The starting design was a 121-residue nanobody directed at a NIPSNAP domain-containing protein from Actinomycetes.

Target sequence: MLAELRTYTLTADGREPMLRQFEEVSRPIFADIGIVVHGPWLRSLKKGEVFVYVAEFDSPDDRDAKWAAFREHPDWVQAQAREAASGSPGPIAAMETVELSR

Starting nanobody: EVQLVESGGRLVRTGGSLRLSCAASGDINDRYVIGWFRQAPGKEREVVAEITLGSGRTWHADFVKGRFTISRDNAKNTVYLQMNSLKPEDTAVYYCAAILSEGGILSSVHWGQGTQVTVSS

Predicted structure:
């Protein structure tokens, strides 16, 4: 088993849009594909708000396959295209992913 | 860097057909999605159709469903938009874009320059 700790530094107004995107778009897709997710959590830091969740996988191959499926999921692709068309900056200024294993 | 060049836009009559081409070059790979977008004067840019370069999965907006078809060549270097049963409301500048989303972040968008489609009554 491995996990990914996913940490997203939000823009100043990014909290509500990020929570909405996560709960309304990402979480249904996680359930459809079978990605086990914990969180999300928010933390206020000097540099801004941070959005965190953990995704679990059975193996590196399982992770790679499931993220590939997520990237090509119709609901995800459509959400990203609408964001691109809008020209608005998204809610996320930066991200970091840390792999965890036992 | 990714570069996109659209071509094929022109004046056509209502009910006519037209095929647009989007030639992609540079550091493009199978993690990208190529989309066709359009923008009419005074309106917001809207997504028309998409194709994933990994699996070739397609999507079409409801307002073009049954009339427009996105496709790609075997080398995956050119993406097409076949436009049938054209209506005056399809008049717009059409853009292709290459979209890369990493870890749930829209990490890059590369736009072409656009090609004008005009549908006369």
């Amino acid at each position: 088993m491995l996990a990914e700790l996913r940490t997203y530094t939000l823009t100043a107004d990014g909290r509500e849009p990020m929570l909405r995107q996560f709960e309304e778009v990402s979480r249904p897709i996680f359930a459809d594909i079978g990605i086990v997710v914990h969180g999300p959590w928010l933390r206020s830091l000097k540099k801004g708000e941070v959005f965190v969740y953990v995704a679990e996988f059975d193996s590196p191959d399982d992770r790679d396959a499931k993220w590939a499926a997520f990237r090509e999921h119709p609901d995800w692709v459509q959400a990203q295209a609408r964001e691109a068309a809008s020209g608005s900056p998204g809610p996320i200024a930066a991200m970091e992913t840390v792999e965890l294993s036992r | 860097e990714v570069q996109l060049v659209e071509s094929g836009g022109r004046l056509v009559r209502t009910g006519g057909s037209l095929r647009l081409s989007c030639a992609a070059s540079g550091d493009i790979n199978d993690r990208y999605v190529i989309g066709w977008f359009r923008q009419a004067p005074g309106k917001e840019r809207e997504v028309v159709a998409e194709i994933t370069l990994g699996s070739g999965r397609t999507w079409h907006a409801d307002f073009v469903k049954g009339r427009f078809t996105i496709s790609r060549d075997n080398a995956k270097n050119t993406v097409y938009l076949q436009m049938n049963s054209l209506k005056p409301e399809d008049t717009a500048v059409y853009y292709c874009a290459a979209i890369l989303s990493e870890g749930g972040i829209l990490s890059s968008v590369h736009w072409g320059q656009g090609t004008q489609v005009t549908v006369s009554s």

All structures and binding outcomes described here came from computation, not experiment. Residues are numbered sequentially along each chain rather than by an antibody scheme.

The nanobody lay along a largely helical stretch of the target, from R71 to A85. Its framework residues F37, V47 and W111 covered target A81, A84 and A85, while G54 and S55 in CDR2 hydrogen-bonded to target E72. In CDR1, R31 sat against the similarly charged target R71. CDR3 reached further, with S101 hydrogen-bonding to target W76 and Q80, and I105 resting on target Y8 and I92.

## Mutant 1

The CDR2 mutation R57S had a negative predicted effect relative to the starting design. The arginine had only grazed target E72 and P74, and the mutant could not be placed reliably, so the contacts offered little explanation.

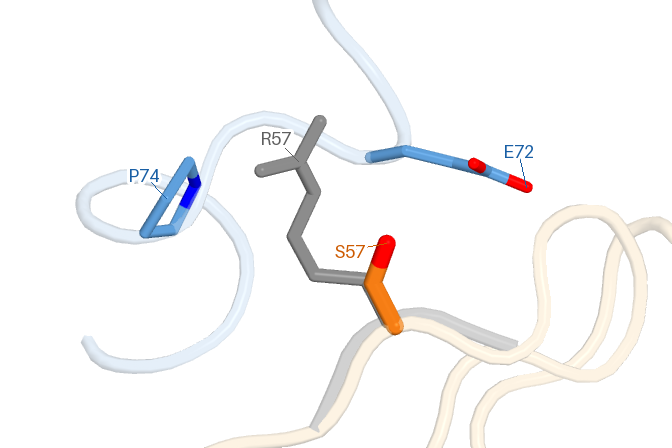
R57S overlaid on the earlier pose, with the old side chain in gray, the new one in orange, and target E72 and P74 in blue. Each close-up shows one of several predicted models, with close polar atoms joined by dashes; the text goes by what most predictions agree on, which may be fewer bonds.

## Mutant 2

R31D, G54S, I105Y and S108G were introduced together, and the predicted effect was strongly negative. Binder S108 had lacked a steady partner, but R31, G54 and I105 had all touched the target. Tyrosine may have been too large for the space beside target Y8 and I92, although without a dependable pose no single mutation could be blamed.

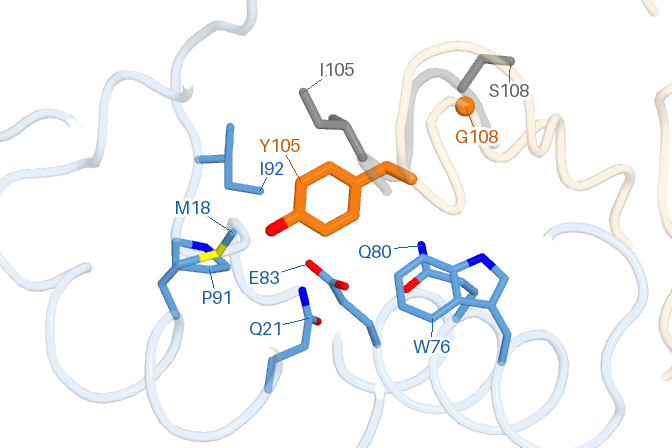
I105Y and S108G overlaid on the earlier pose, with target residues including M18, W76 and I92.

## Mutant 3

A large negative effect was predicted for S55N, I99V, E102K and G104I. The set replaced the serine bonded to target E72, shortened the side chain against target A81, reversed a charge and added bulk near target Q21 and W76. Any of these could have mattered, and the mutant's placement was uncertain.

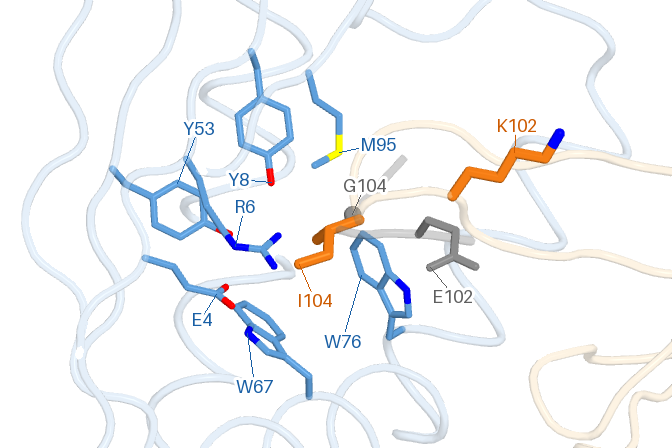
G104I and E102K overlaid on the earlier pose, near target R6, Y8, Y53 and W76.

## Mutant 4

For S101Q in CDR3, the predicted effect was negative. The serine had hydrogen-bonded to target W76 and Q80. Glutamine is also polar, but its greater length may have fitted poorly there; no reliable pose was available to confirm this.

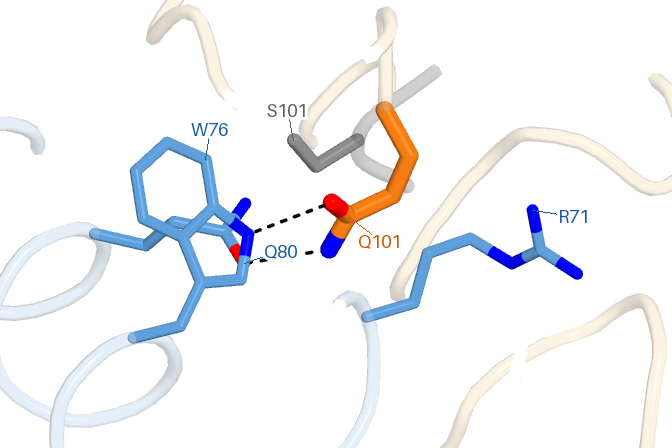
S101Q beside target R71, W76 and Q80.

## Mutant 5

Combining R31Q, T52I, S101R and L106T gave a negative predicted effect. The original residues had leaned on target R71, E72, Q80 and E83, respectively. A long side chain at binder position 101 was again a plausible cause, but the new contacts were unresolved and the mutations could not be separated.

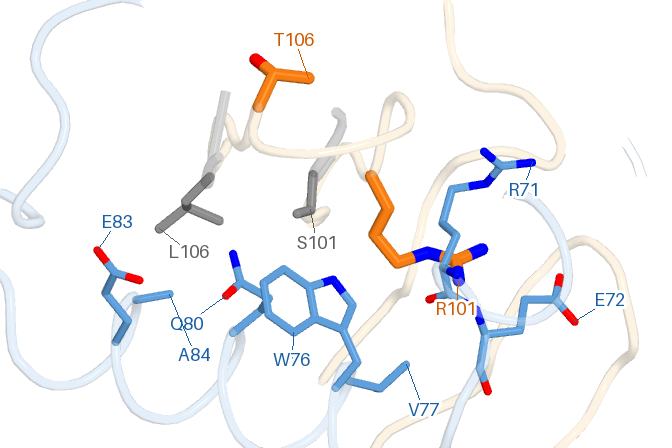
L106T and S101R overlaid on the earlier pose, near target R71, W76, Q80 and E83.

## Mutant 6

The charge reversal R31E was negative in its predicted effect. It removed a positive charge from beside target R71, yet the glutamate found no steady partner. Binder E50 gained a hydrogen bond to target Q80, while other contacts disappeared, including binder F37 with target A85 and binder T52 with target E72. Supplying an opposite charge was not enough to create a salt bridge.

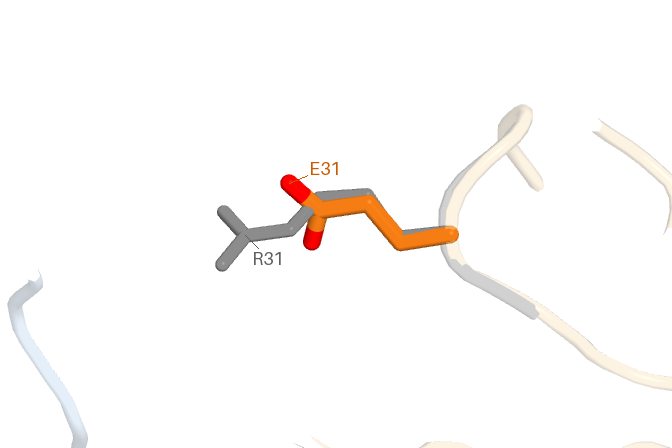
R31E, with the old binder overlaid on the new pose and no target residue near enough to draw.

## Mutant 7

T52K in CDR2 produced a negative predicted effect. The threonine had rested against target E72, and the lysine mutant had no trustworthy pose. Although lysine complements glutamate in charge, it may have been too long for a partner already within reach of threonine.

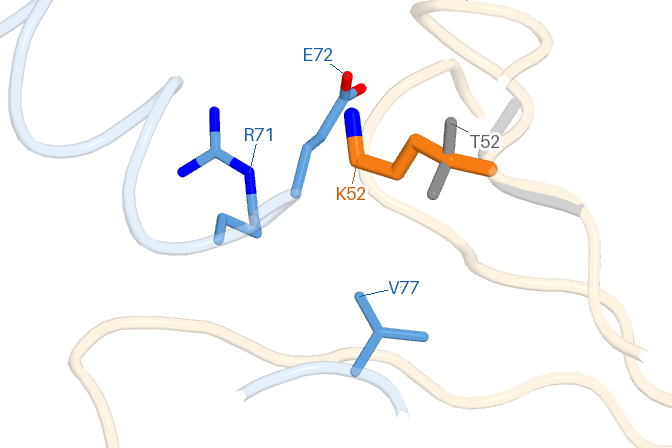
T52K overlaid on the earlier pose, beside target R71, E72 and V77.

## Mutant 8

With T52L, S55N, S101H and G104Y, the predicted effect was strongly negative. Each mutation enlarged a small residue, either near target E72 or near target W76. Crowding was a reasonable inference, though the complex could not be modelled with confidence. The starting design remained the best design so far.

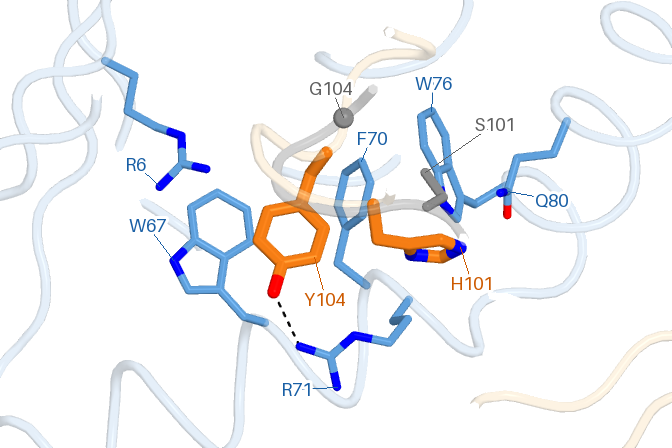
G104Y and S101H among target R6, W67, F70, R71, W76 and Q80.

## Mutant 9

The CDR3 pair G104A and L106P had a positive predicted effect. The glycine had only brushed target Q21 and W76, whereas alanine met target F70. Proline exchanged the leucine's contact with target E83 for one with target I92, which binder I105 relinquished, and binder V47 reached target R82. Added nonpolar contact or a stiffer loop may have helped. Both mutations were carried forward.

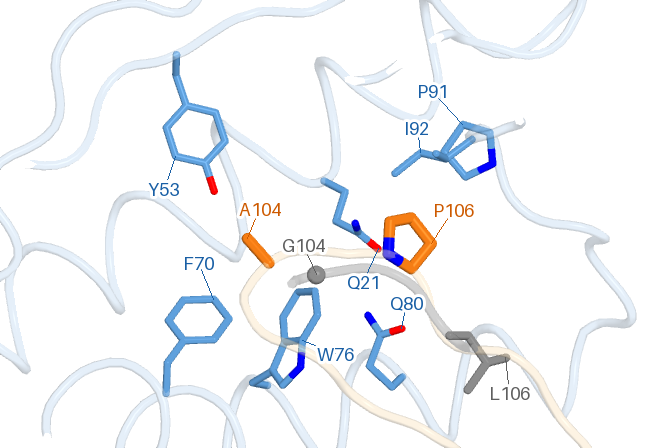
G104A and L106P with target residues including F70, W76, P91 and I92.

## Mutant 10

Added to this new best design so far, S101R had a strongly negative predicted effect. It replaced the serine bonded to target W76, and no credible pose emerged. Like S101Q, it suggested that long polar side chains suited this position poorly.

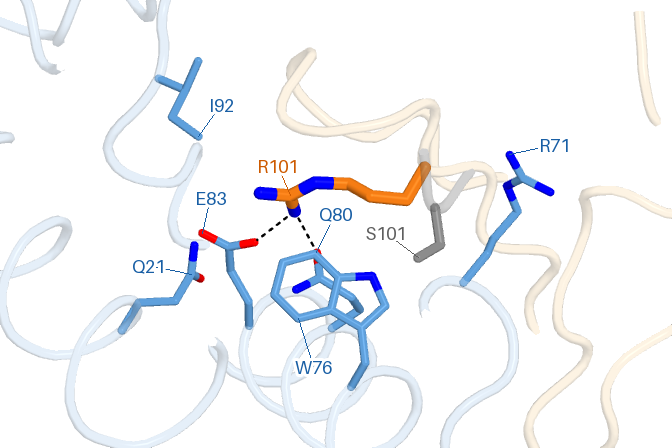
S101R with target residues including R71, W76, Q80 and E83.

## Mutant 11

The predicted effect of I105V was positive. Isoleucine had touched target Y8 and M95; the shorter valine kept Y8 and met target M18 and I92, perhaps settling better into this hydrophobic patch. Binder F37 gained contact with target A84, and binder E102 with target M95, while the recently formed contacts of binder V47 and P106 lapsed. The valine was retained.

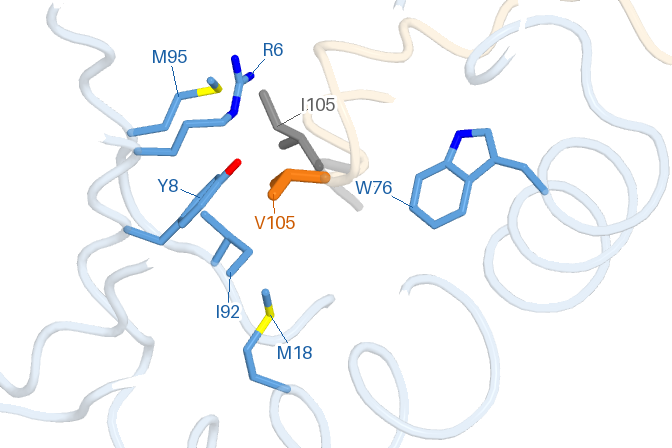
I105V with target residues including Y8, M18, I92 and M95.

## Mutant 12

S101V, A104G, S107Q and S108G together yielded a positive predicted effect. Binder V101 lay against target R71, W76 and Q80, with a backbone hydrogen bond to W76. The restored G104 traded alanine's contacts with target F30 and F70 for a backbone hydrogen bond to target S26. Binder Q107 reached target M95, while position 108 still had no steady partner.

Unmutated neighbours also changed partners: binder E102 left target M95 and formed salt bridges with target R6 and R71, and the binder G103 backbone bonded to target Y53. The loop appeared to have reseated as a whole, so no single mutation could be credited. All four were kept.

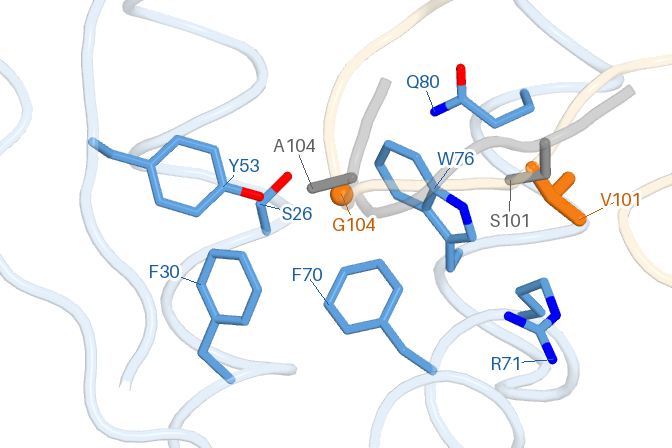
A104G and S101V with target residues including S26, F70, R71 and W76.

## Mutant 13

For E102Y, the predicted effect was large and negative. The glutamate had bridged target R6 and R71, and a neutral aromatic ring cannot supply those salt bridges. Their loss was the likeliest explanation, although the mutant's pose was uncertain.

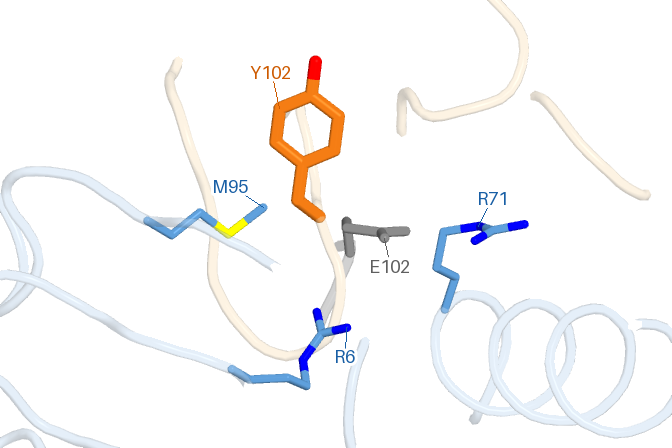
E102Y beside target R6, R71 and M95.

## Mutant 14

L100G brought a positive predicted effect. The leucine had made no steady target contact, and the glycine only skimmed target Q80. The notable change lay in CDR1, where D30 gained a salt bridge and a backbone hydrogen bond to target R71, and binder R31 no longer held its positive charge close by. Removing the leucine may have let the adjacent loops settle differently. This became the best design so far.

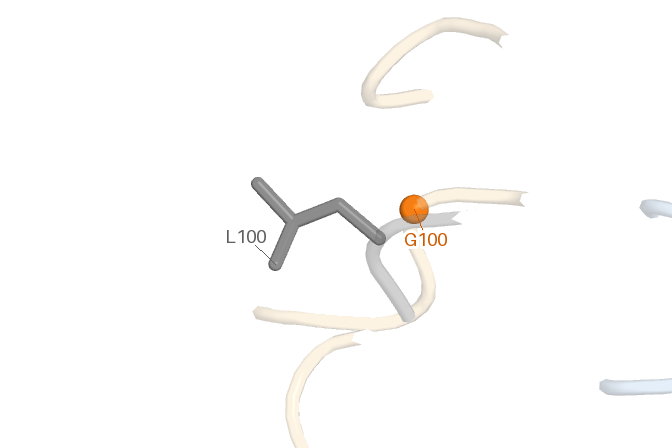
L100G, with no target residue near enough to draw.

## Mutant 15

Pairing S55Y with P106W had a strongly negative predicted effect. Tyrosine kept the backbone hydrogen bond to target E72 but lost the one made by the serine side chain. Tryptophan spread beyond the proline's partners, target Q21 and P91, onto W76, Q80, E83, S88 and G90, while binder R45 left target A85. The broader contact may not have offset the loss of the serine's bond or the proline's constraint.

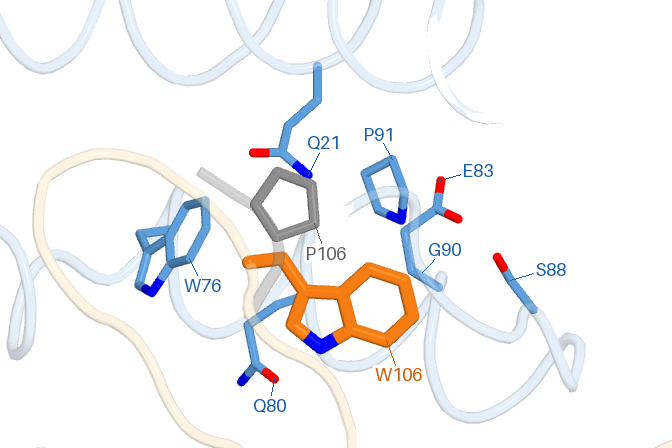
P106W with target residues including Q21, W76, Q80, E83 and P91.

## Mutant 16

S55D alone was strongly negative in its predicted effect. Aspartate preserved the backbone bond to target E72 but replaced a hydrogen-bonding hydroxyl with a negative charge beside that glutamate. Binder G54 also lost its bond to E72, and binder E102 its salt bridge to target R71. Repulsion and the missing hydrogen bonds probably both contributed.

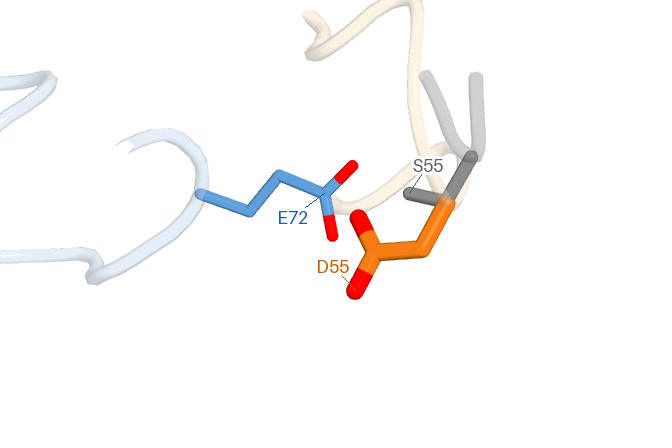
S55D beside target E72.

## Mutant 17

A strongly negative effect was predicted for E50V, R57Y, V101W and G104I. Binder V50 touched target V77 instead of A81, and binder Y57 bonded to target Q78 instead of the E72 backbone. Binder W101 added target V77, and binder I104 met an aromatic cluster including target F22, F30 and F70. However, their backbone bonds to target W76 and S26 vanished, as did the bonds from binder D30 to target R71. The extra hydrophobic contact apparently failed to replace these polar interactions.

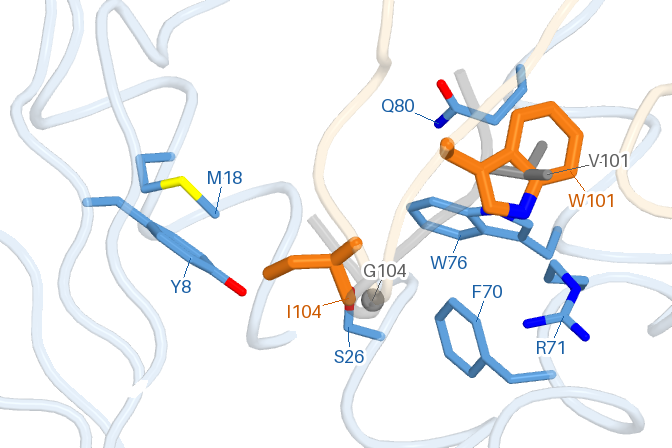
G104I and V101W with target residues including S26, F70, R71 and W76.

## Mutant 18

The predicted effect of V109A was essentially neutral. Valine had rested on target A84, which alanine scarcely reached, suggesting that this contact contributed little. The mutation was not carried forward.

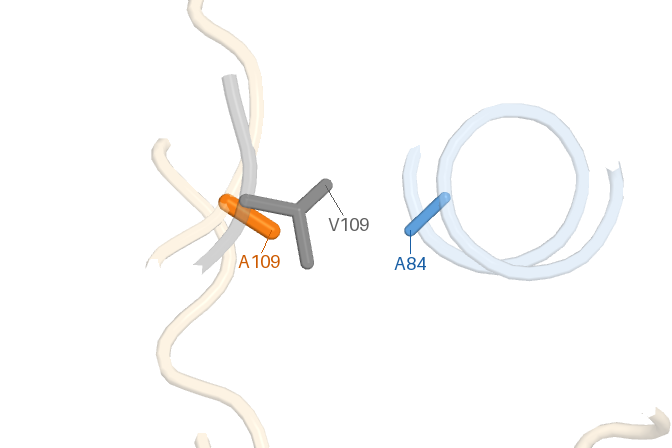
V109A beside target A84.

## The final design and the target's preferences

Mutant 14 was the best design overall, with a strongly positive predicted effect relative to the start and a confidently modelled interface. Its net mutations, all in CDR3, were L100G, S101V, I105V, L106P, S107Q and S108G.

Final sequence: EVQLVESGGRLVRTGGSLRLSCAASGDINDRYVIGWFRQAPGKEREVVAEITLGSGRTWHADFVKGRFTISRDNAKNTVYLQMNSLKPEDTAVYYCAAIGVEGGVPQGVHWGQGTQVTVSS

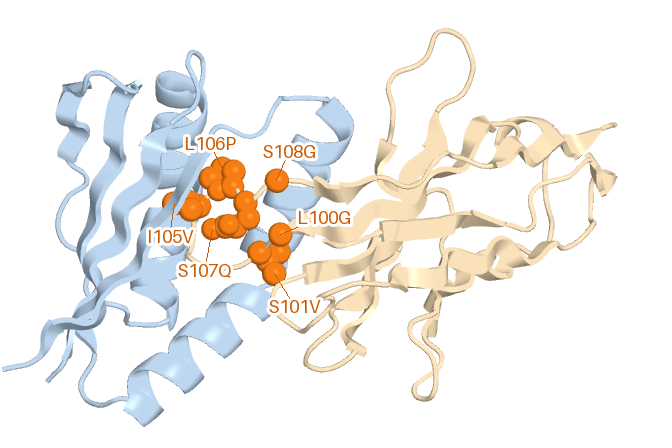
The final complex, with the target in pale blue, the binder in pale orange and side chains that differ from the start as orange spheres.

The predictions favored a CDR3 built largely from compact residues around an acidic anchor. Binder E102 paired with target R6 and R71, the G103 and G104 backbones bonded to target Y53 and S26, and V105 fitted against target Y8, M18, F22 and I92. Glycine at binder position 100 appeared to help indirectly, by letting D30 engage target R71. Binder V101, P106 and Q107 added contacts with target W76, P91 and M95, respectively, though each arrived only in combination.

Outside CDR3, the favored design kept small hydroxyl side chains at binder positions 52 and 55 for target E72, with binder R57 bonding to that residue's backbone. Its hydrophobic framework residues F37, V47 and W111 covered target A81, A84 and A85.

The predictions disfavored an acid at binder position 31 or 55, lysine at 52, serine at 57, long polar residues at 101 and loss of the glutamate at 102. Every combination with a bulky residue at 104 also fared much worse. Overall, they favored close-fitting side chains that preserved hydrogen bonds and salt bridges over large ones that simply touched more of the target.